Student: The target is an antibiotic biosynthesis monooxygenase family protein from Enterococcus, and the binder is an antibody Fv, numbered sequentially along each chain.
Target: MSKAVWMFSFKLKKDVSEEEFIAATKKLHDEVVSKQKGFISWRQLLDEDVWIDLVTWETMEDAKKAMTAGSNNSTAKAFYSLLNMSSCKTKVLPVAAEY
Starting design: VH: DVQLQESGPSLVKPSQTLSLTCSVTGDSIINKLWSWIRKFPGNRLEYMGFVLSEFILFYNPSLKSRISITRDTSKNQYYLDLNSVTTEDTATYYCANETDYYWGQGTLVTVSA VL: DIVLTQSPATLSVTPGNSVSLSCRASQSISEELHWYQQKSHESPRLLIKYADELQSGIPSRFSGSGSGTDFTLSINSVETEDFGMYFCQQLYGLLRTFGGGTKLEIK

The predicted pose of the binder on its target:
């Protein structure tokens, strides 16, 4: 079974500070995402005003189960409420190779 | 040219499930925000929810126990299921794209015994 | 829920005159407000996005302003095709909400 990466890109709402967003990310990580089976890491990248979350999981099955656990969670909803939802793009991709 | 078209029954009996399909042509539903909105008699608009992916979706809390929004990317369609309908669910149902602001023409669904 | 209150409920105008439509939010929504037009038996049509951005293909006689809680849609020199319903929509919350609408009708 190969590792998997959840890739999620988005912009923030205009009135949301970077500090507020990073705090919401940490809360979602600590309370939900890091507790899911197969969680490896979460990297948060910034390209100008576009944020890119890369969440790495031990398997595709682990990634899919964890995404379901977060979708209706109140902490996840608080996180998504900070985003411009129309800008959101998401993929879940298997890791083909590592070097 | 992007077009959204709602399809499904125009008459549903109380306690049944209302099921609608939104067919999208001229664009892909992948990576975009797709929603269901309804307009009641008297011109009140209600947001029902959205789907971005199988894992990122939102439902109006007033409908949470009854609503499901799903999609099939191979058919370029997304769906509304509303369980346990009553006459108060009589409305015109719209599918809409919140990324590019396209709307379907709407379909009137009447809930009547 | 974020409540949007539109006023007036009905606005009668003679073509050629200018009008302003009001939308007030129950809390600050920043600039996260869209304006839609809906004519009888038609789908809503986006006019203004994010309070003041004119949608492509919409006549320049339409304009929007405001932020926070108070928003205005302005129609300069109303034309006969402008009569119909106007709705504001906020998208600040995950639960989008709509105003009750303003009916623009011929005087």
């Amino acid at each position: 079974m190969s590792k998997a990466v959840w890739m999620f890109s988005f912009k923030l709402k205009k009135d949301v500070s970077e500090e507020e967003f990073i705090a919401a990310t940490k809360k979602l990580h600590d309370e939900v995402v890091s507790k899911q089976k197969g969680f490896i890491s979460w990297r948060q990248l910034l390209d100008e005003d576009v944020w890119i979350d890369l969440v790495t999981w031990e398997t595709m099955e682990d990634a899919k189960k964890a995404m379901t656990a977060g979708s209706n969670n109140s902490t996840a909803k608080a996180f998504y409420s900070l985003l411009n939802m129309s800008s959101c793009k998401t993929k879940v991709l298997p890791v083909a190779a590592e070097y | 040219d992007v077009q959204l078209q709602e399809s499904g029954p125009s008459l549903v009996k109380p306690s049944q499930t209302l099921s609608l399909t939104c067919s999208v042509t001229g664009d892909s539903i992948i990576n975009k925000l797709w929603s269901w909105i309804r307009k009641f008699p008297g011109n009140r608009l209600e947001y029902m929810g959205f789907v971005l992916s199988e894992f990122i979706l939102f439902y109006n809390p007033s409908l949470k126990s009854r609503i499901s929004i799903t999609r099939d990317t191979s058919k370029n369609q997304y769906y509304l299921d509303l369980n346990s309908v009553t006459t108060e669910d009589t409305a015109t149902y719209y599918c809409a794209n919140e990324t590019d602001y396209y709307w379907g023409q709407g379909t009137l669904v009447t809930v009547s015994a | 829920d974020i409540v949007l209150t539109q006023s007036p409920a009905t606005l009668s105008v003679t073509p050629g005159n200018s009008v302003s439509l009001s939308c007030r939010a129950s809390q600050s929504i920043s600039e996260e407000l869209h304006w839609y037009q809906q004519k009888s038996h038609e789908s809503p049509r986006l006019l203004i996005k994010y309070a003041d951005e004119l949608q492509s293909g919409i006549p320049s006689r339409f304009s929007g302003s405001g932020s926070g809680t108070d928003f205005t849609l302005s129609i300069n020199s109303v034309e006969t095709e402008d009569f119909g319903m106007y709705f504001c929509q906020q998208l600040y919350g995950l639960l989008r909400t709509f105003g009750g609408g303003t009916k623009l009708e011929i005087k």
The structures and binding effects discussed here are all computed, and no experiment has tested them. The first mutation is VL Glu32→Trp, in CDR-L1. What does Glu32 do beforehand, and what follows?

Tutor: Glu32 only grazes the target's Lys13 and Lys14. The mutation is predicted to leave binding about unchanged, so the starting design remains the best design so far. Trp32 lies against target Lys13 and Asn84, but VL Tyr92 loses its hydrogen bond and packing with target Asp15. Those changes may roughly cancel.

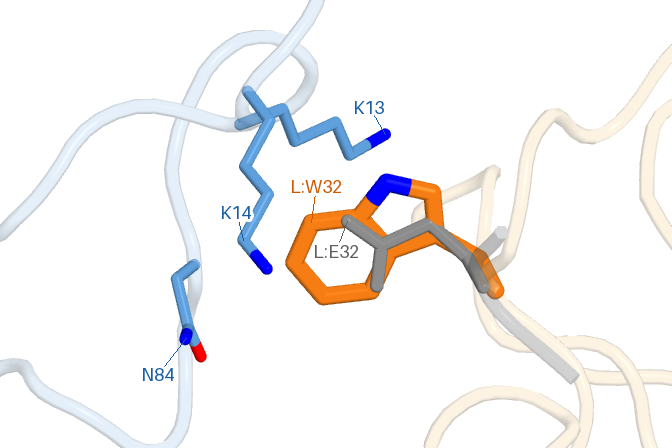
VL Glu32→Trp near target Lys13, Lys14 and Asn84, with the old side chain gray, the new one orange and the target blue. Throughout, dashed lines are the polar contacts of just the one model drawn; the text follows the consensus of the predictions, so the two can differ.

Student: Next is a pair in the heavy chain, VH Asn31→Leu/Ile56→Phe. Which contacts are at stake?

Tutor: Asn31, in CDR-H1, rests on target Lys89. Ile56, in CDR-H2, sits among target Phe8, Tyr80 and Thr90. The double mutant is predicted to bind more weakly and is dropped. Leu31 shifts to target Lys91, while Phe56 keeps Phe8 and Tyr80 and swaps Thr90 for Met85. Leu31 can't form the side-chain hydrogen bonds Asn can, which may hurt, but the pair doesn't show which mutation is responsible.

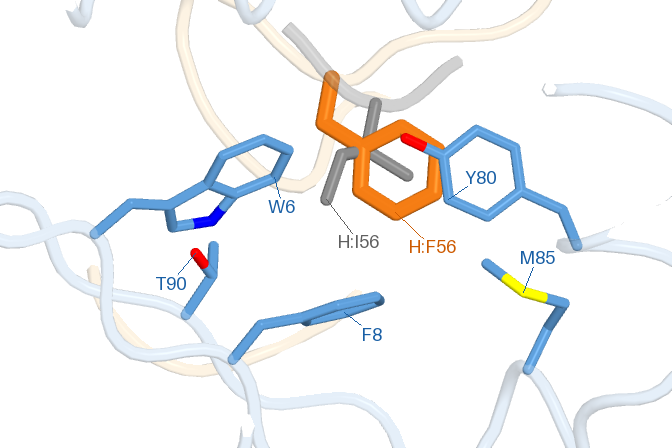
VH Ile56→Phe with target Trp6, Phe8, Tyr80, Met85 and Thr90.

Student: What about VL Leu94→Tyr, in CDR-L3?

Tutor: Leu94 nestles against target Ser81 and Met85. This design comes out behind in the prediction, so Leu94 stays. Tyr94 touches target Lys77 instead and gives up both old contacts. Its polar hydroxyl is probably less at home beside Met85 than a purely greasy side chain.

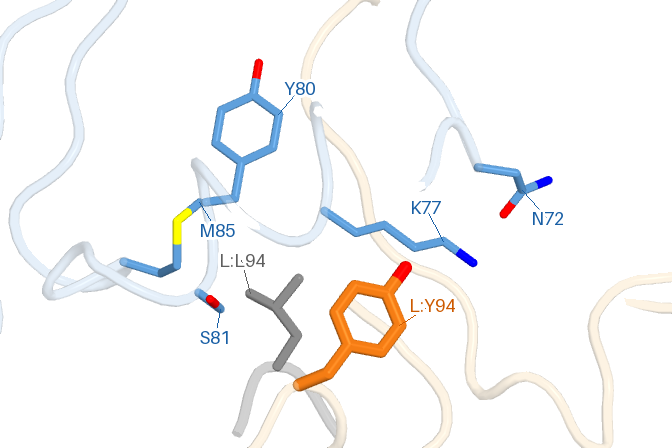
VL Leu94→Tyr with target Asn72, Lys77, Tyr80, Ser81 and Met85.

Student: Then VH Leu52→Tyr comes together with VL Ser30→Phe. Where do those two sit?

Tutor: VH Leu52, in CDR-H2, packs against target Cys88. VL Ser30, in CDR-L1, just brushes target Lys14 and Asp15. The combination is predicted to diminish binding and isn't kept. That's puzzling from the contacts alone: Tyr52 hydrogen-bonds to the backbone of target Cys88, Lys89 and Thr90, and Phe30 packs on Asp15. One visible loss is VL Leu94's contact with target Met85, and the two mutations can't be separated.

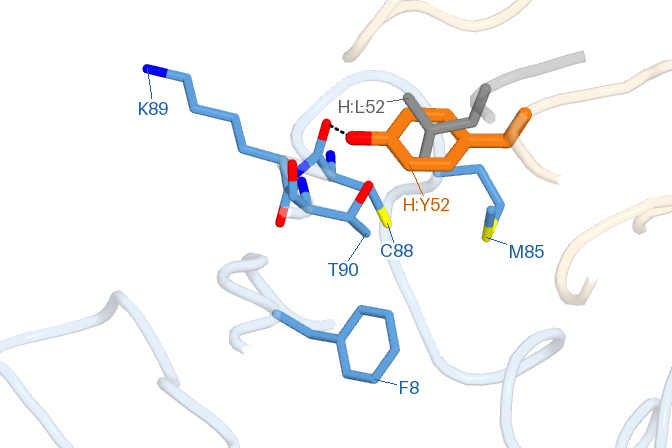
VH Leu52→Tyr with target Phe8, Met85, Cys88, Lys89 and Thr90.

Student: Does a smaller side chain do any better there? The next design is VH Leu52→Val alone.

Tutor: It starts from the same Leu52 contact with target Cys88. The prediction puts it level with the best design so far, which therefore stands. Val52 scarcely reaches Cys88, as its smaller size would suggest, while VH Asn31 gains a side-chain hydrogen bond to the backbone of target Thr90. That gain may make up for the thinner packing.

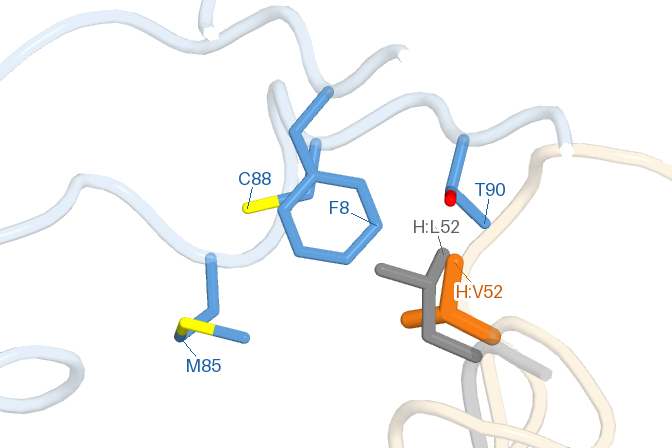
VH Leu52→Val with target Phe8, Met85, Cys88 and Thr90.

Student: Now VH Glu54→Gly, in CDR-H2, is paired with VL Leu94→Phe. Does Glu54 touch anything?

Tutor: Nothing steadily, whereas Leu94 holds target Ser81 and Met85. This design is predicted to bind more tightly, and both mutations carry forward. Phe94 keeps those two contacts and adds target Lys77 and Tyr80. VH Asn31 also hydrogen-bonds through its side chain to the backbone of target Thr90. The broader aromatic ring probably helps, but Gly54 has no steady contact of its own, and its share is unknown.

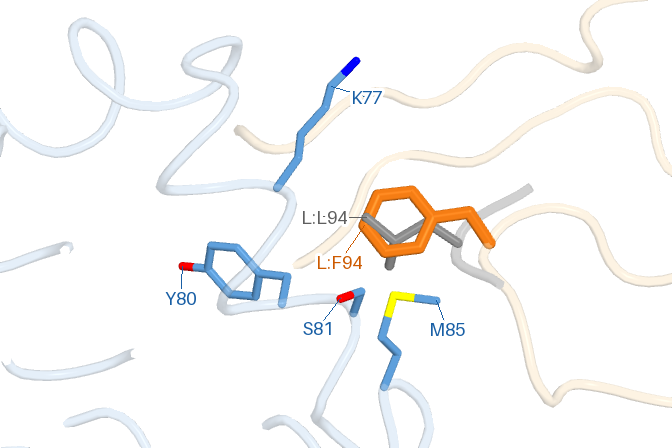
VL Leu94→Phe with target Lys77, Tyr80, Ser81 and Met85.

Student: On that new background comes VH Leu57→Lys with VL Tyr92→Gly. What do the original residues contribute?

Tutor: Leu57, in CDR-H2, barely meets target Asn72 and Lys77. Tyr92, in CDR-L3, does far more: its backbone hydrogen-bonds to target Lys13, it packs on Lys13 and Asp15, and it hydrogen-bonds to Asp15. The pair is predicted to bind much more weakly and is rejected. Gly92 retains only the backbone bond to Lys13, and Lys57 has no steady contact. Losing the Tyr side chain is a likely cause, though Lys57 also places a positive charge near target Lys77.

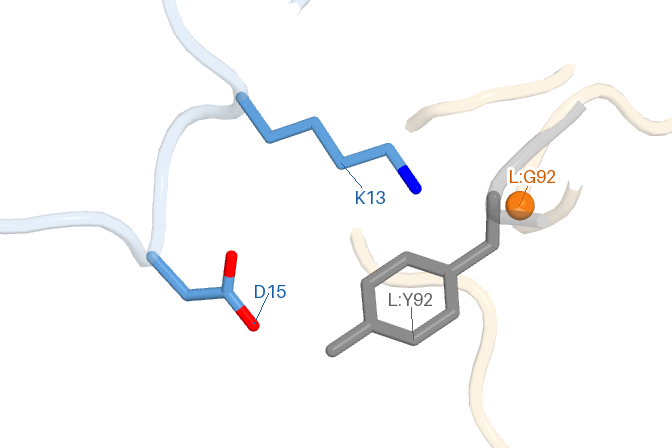
VL Tyr92→Gly with target Lys13 and Asp15.

Student: Next is VH Asn31→Phe/Thr99→Val. What do Asn31 and Thr99 hold at this point?

Tutor: Both use their side chains to hydrogen-bond to the target's backbone, Asn31 at Thr90 and Thr99, in CDR-H3, at Ser86. Thr99 also packs on Ser86. The double mutant falls far behind in the prediction, so neither mutation stays. Phe31 moves to target Lys91, and Val99 merely skims Ser86. Neither new side chain can hydrogen-bond, which probably matters, but the blame can't be divided between them.

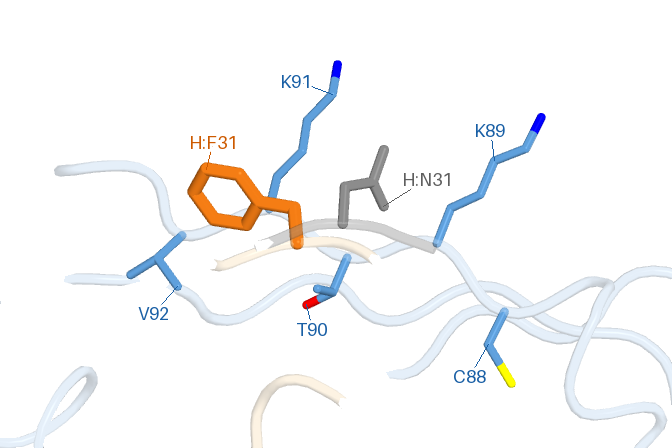
VH Asn31→Phe with target Cys88, Lys89, Thr90, Lys91 and Val92.

Student: And VH Phe50→Tyr with VL Ser30→Val?

Tutor: Phe50, in CDR-H2, packs on target Met85, and VL Ser30 has only a faint contact with target Lys14. Binding is predicted to drop sharply, and the best design so far is unchanged. Locally little looks wrong: Tyr50 still packs on Met85, and Val30 gains Lys14 and Asp15. Elsewhere, VH Asn31 loses its bond to target Thr90, and VL Tyr50 no longer packs on target Asn84. The added hydroxyl on VH Tyr50 may be unwelcome near Met85, but the pairing leaves that open.

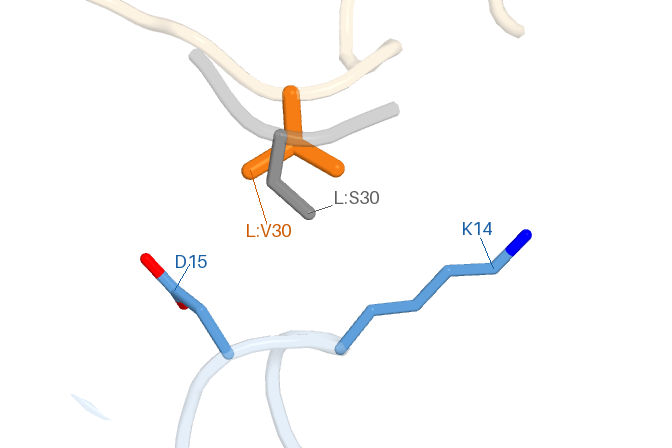
VL Ser30→Val with target Lys14 and Asp15.

Student: Now VH Glu98→Met is joined by VL Tyr50→Glu. What is there to lose?

Tutor: Glu98, in CDR-H3, makes a backbone hydrogen bond to target Ser86. VL Tyr50, in CDR-L2, both hydrogen-bonds to and packs on target Asn84. The design comes out behind in the prediction and is set aside. Met98 has no steady contact, while Glu50 keeps the hydrogen bond to Asn84 without the packing. Losing the aromatic ring could contribute, as could losing the bond at position 98.

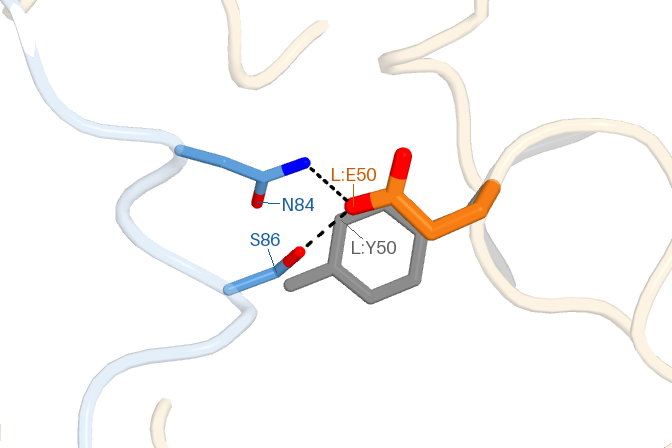
VL Tyr50→Glu with target Asn84 and Ser86, the old binder laid onto the new pose.

Student: VH Thr99→Asn is tried alone. Thr99 hydrogen-bonds to the backbone of target Ser86, so does Asn manage the same?

Tutor: Even so, binding is predicted to diminish, and Thr99 stays. Asn99 reaches the backbone of both Ser86 and Cys88, so its own contacts don't explain the result. The losses lie elsewhere: VH Asn31 gives up its bond to target Thr90, and VH Leu52 and Phe55 come away from target Tyr80. The larger Asn may disturb how the heavy chain settles.

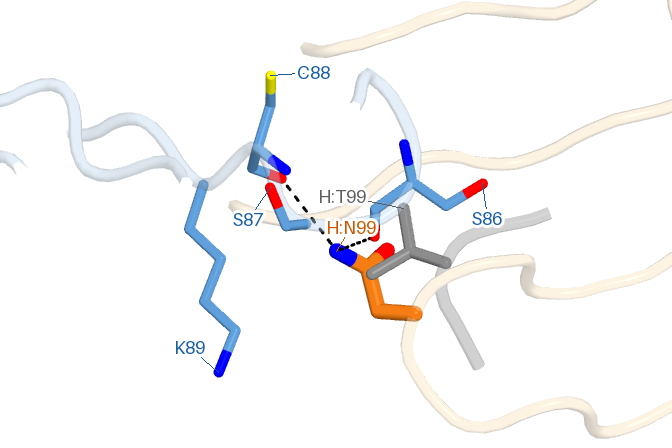
VH Thr99→Asn with target Ser86, Ser87, Cys88 and Lys89.

Student: Back to CDR-H1 with VH Asn31→Thr. What would be given up?

Tutor: The side-chain hydrogen bond from Asn31 to the backbone of target Thr90. The mutation is predicted to boost binding, and Thr31 carries forward. Now the backbones of VH Thr31 and target Thr90 bond to each other, and VH Ile30 adds a backbone bond to Thr90. VH Leu52 and Phe55 also shift from target Tyr80 onto Thr90. Thr is small and only partly polar, which may suit this close approach.

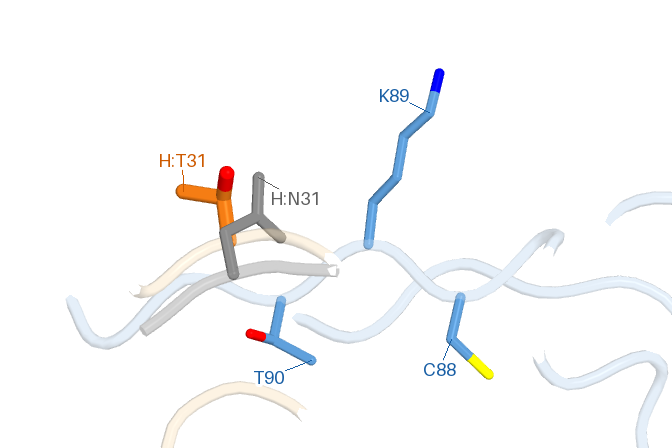
VH Asn31→Thr with target Cys88, Lys89 and Thr90.

Student: With Thr31 in place, what does VH Phe55→Tyr do in CDR-H2?

Tutor: Phe55 packs against target Trp6, Met67 and Thr90. Its replacement is predicted to bind far more weakly, so Phe55 remains. Tyr55 keeps Met67 but trades Trp6 and Thr90 for Lys64, and VH Leu52 loses Thr90 too. The extra hydroxyl probably sits poorly in such a greasy patch.

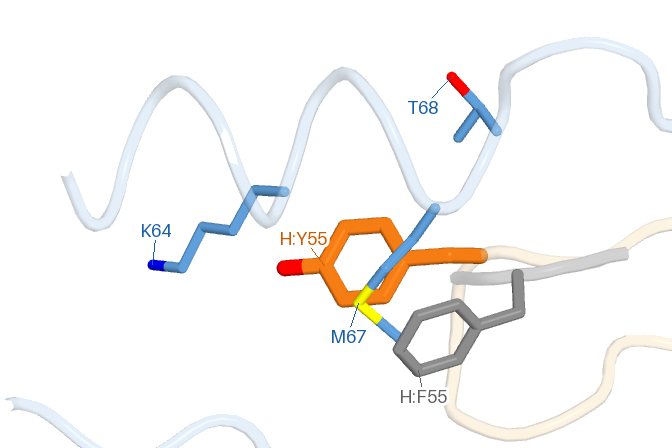
VH Phe55→Tyr with target Lys64, Met67 and Thr68, the old binder laid onto the new pose.

Student: Position 99 again, this time VH Thr99→Trp. What is Thr99 doing now?

Tutor: Its side chain still hydrogen-bonds to the backbone of target Ser86, and it packs on target Lys89. The Trp version lands far behind in the prediction and isn't kept. Trp99 holds Lys89 and touches Ser87, but the bond to Ser86 is gone, and VH Leu52 and Phe55 both leave target Thr90. So large a side chain is probably too bulky here.

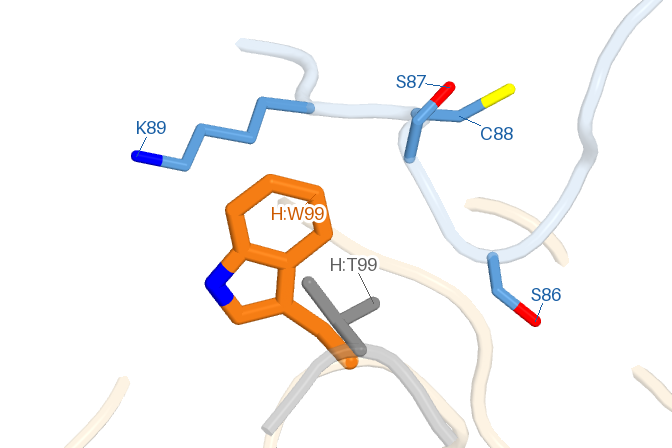
VH Thr99→Trp with target Ser86, Ser87, Cys88 and Lys89.

Student: Next, VL Phe94→Val. Which contacts does Phe94 have to defend?

Tutor: Target Tyr80, Ser81 and Met85. Val is predicted to weaken binding greatly, and Phe94 stays. Val94 keeps only Ser81, most likely because it is too small to span the rest. Across the interface, the VH Ile30, Leu52 and Phe55 contacts with target Thr90 vanish as well.

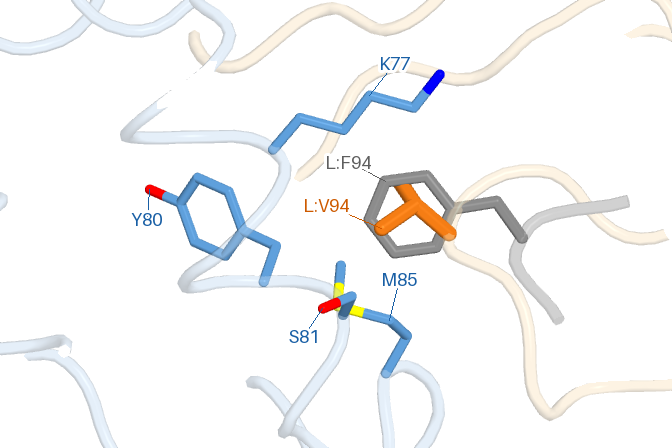
VL Phe94→Val with target Lys77, Tyr80, Ser81 and Met85.

Student: And VL Phe94→Leu, which restores the starting residue on the improved background?

Tutor: Phe94 has the same three contacts to match. Leu is predicted to bind more weakly, so it too is passed over. Yet Leu94 still touches Tyr80, Ser81 and Met85, so the local contacts don't account for the drop. VH Leu52 and Phe55 do lose target Thr90, and the missing aromatic ring may also count.

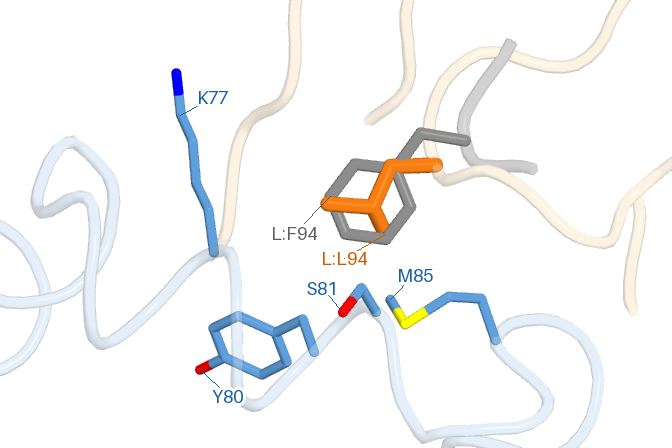
VL Phe94→Leu with target Lys77, Tyr80, Ser81 and Met85.

Student: What of VH Phe50→Met, where Phe50 packs on target Met85?

Tutor: Binding is predicted to fall steeply, and Phe50 is retained. Met50 hardly touches Met85, and VH Leu52 and Phe55 again lose target Thr90. Met is greasy too, so greasiness alone seems not to be enough; the aromatic ring probably matters.

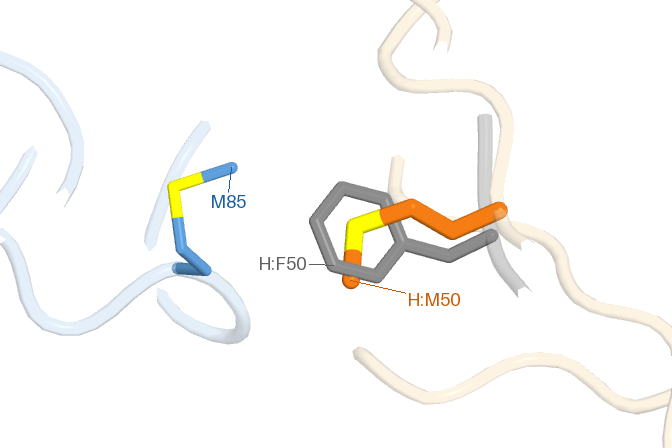
VH Phe50→Met with target Met85.

Student: VH Ile56→Phe returns, now without Leu31. What does Ile56 touch on this background?

Tutor: Target Tyr80. This time the mutation comes out ahead in the prediction, and Phe56 joins the best design so far. Phe56 keeps Tyr80 and adds target Lys77, probably through its larger aromatic surface. Its earlier failure came alongside Leu31 and on a different background, so either could explain the contrast.

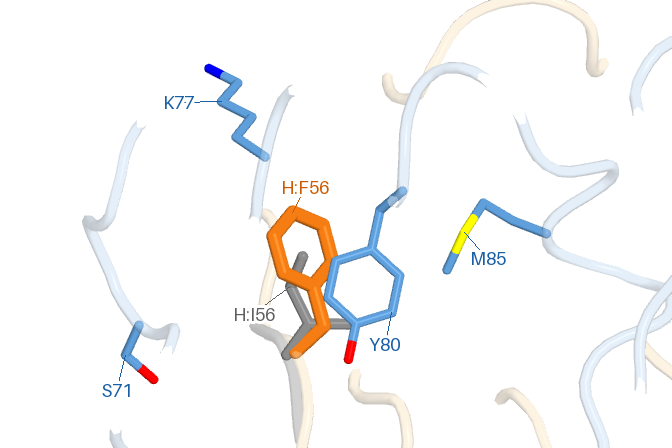
VH Ile56→Phe with target Ser71, Lys77, Tyr80 and Met85.

Student: So which design finishes on top, and how far has it come?

Tutor: The one carrying VH Asn31→Thr/Glu54→Gly/Ile56→Phe and VL Leu94→Phe. It is predicted to bind far more tightly than the starting design.
Final design: VH: DVQLQESGPSLVKPSQTLSLTCSVTGDSIITKLWSWIRKFPGNRLEYMGFVLSGFFLFYNPSLKSRISITRDTSKNQYYLDLNSVTTEDTATYYCANETDYYWGQGTLVTVSA VL: DIVLTQSPATLSVTPGNSVSLSCRASQSISEELHWYQQKSHESPRLLIKYADELQSGIPSRFSGSGSGTDFTLSINSVETEDFGMYFCQQLYGFLRTFGGGTKLEIK

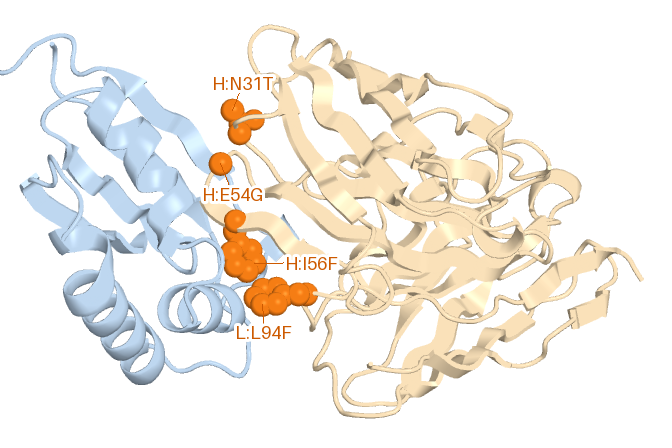
The whole final complex, target pale blue and binder pale orange, with the side chains that differ from the start as orange spheres.

Student: What, then, does this target want from a binder?

Tutor: The predictions favor aromatic, greasy side chains over the patch formed by target Trp6, Met67, Lys77, Tyr80 and Met85. Phe suits VH 50 and 55: Met at 50 and Tyr at 55 each cost a great deal alone, while Tyr at 50 failed only in a pair. Phe is also favored at VL 94, over Leu and Val on the improved background, and Tyr fell short of Leu there earlier. At VH 56, Phe helps once Thr31 is present.

Along the target's Ser86 to Thr90 stretch, the predictions favor small side chains that can hydrogen-bond. Thr is best at VH 31, and the greasy Leu and Phe lost there, though always in company. Thr also holds VH 99, where Asn and Trp each lose alone. VH 52 is more forgiving, since Val matches Leu.

At the light-chain edge, keep VL Tyr92 against target Lys13 and Asp15, and VL Tyr50 against target Asn84, though both were tested only in pairs. VL Glu31 offers a negative charge to target Lys14 and was never varied. What to avoid, then, is bulk at VH 99, shrinking VL 94, and adding a hydroxyl to VH Phe55.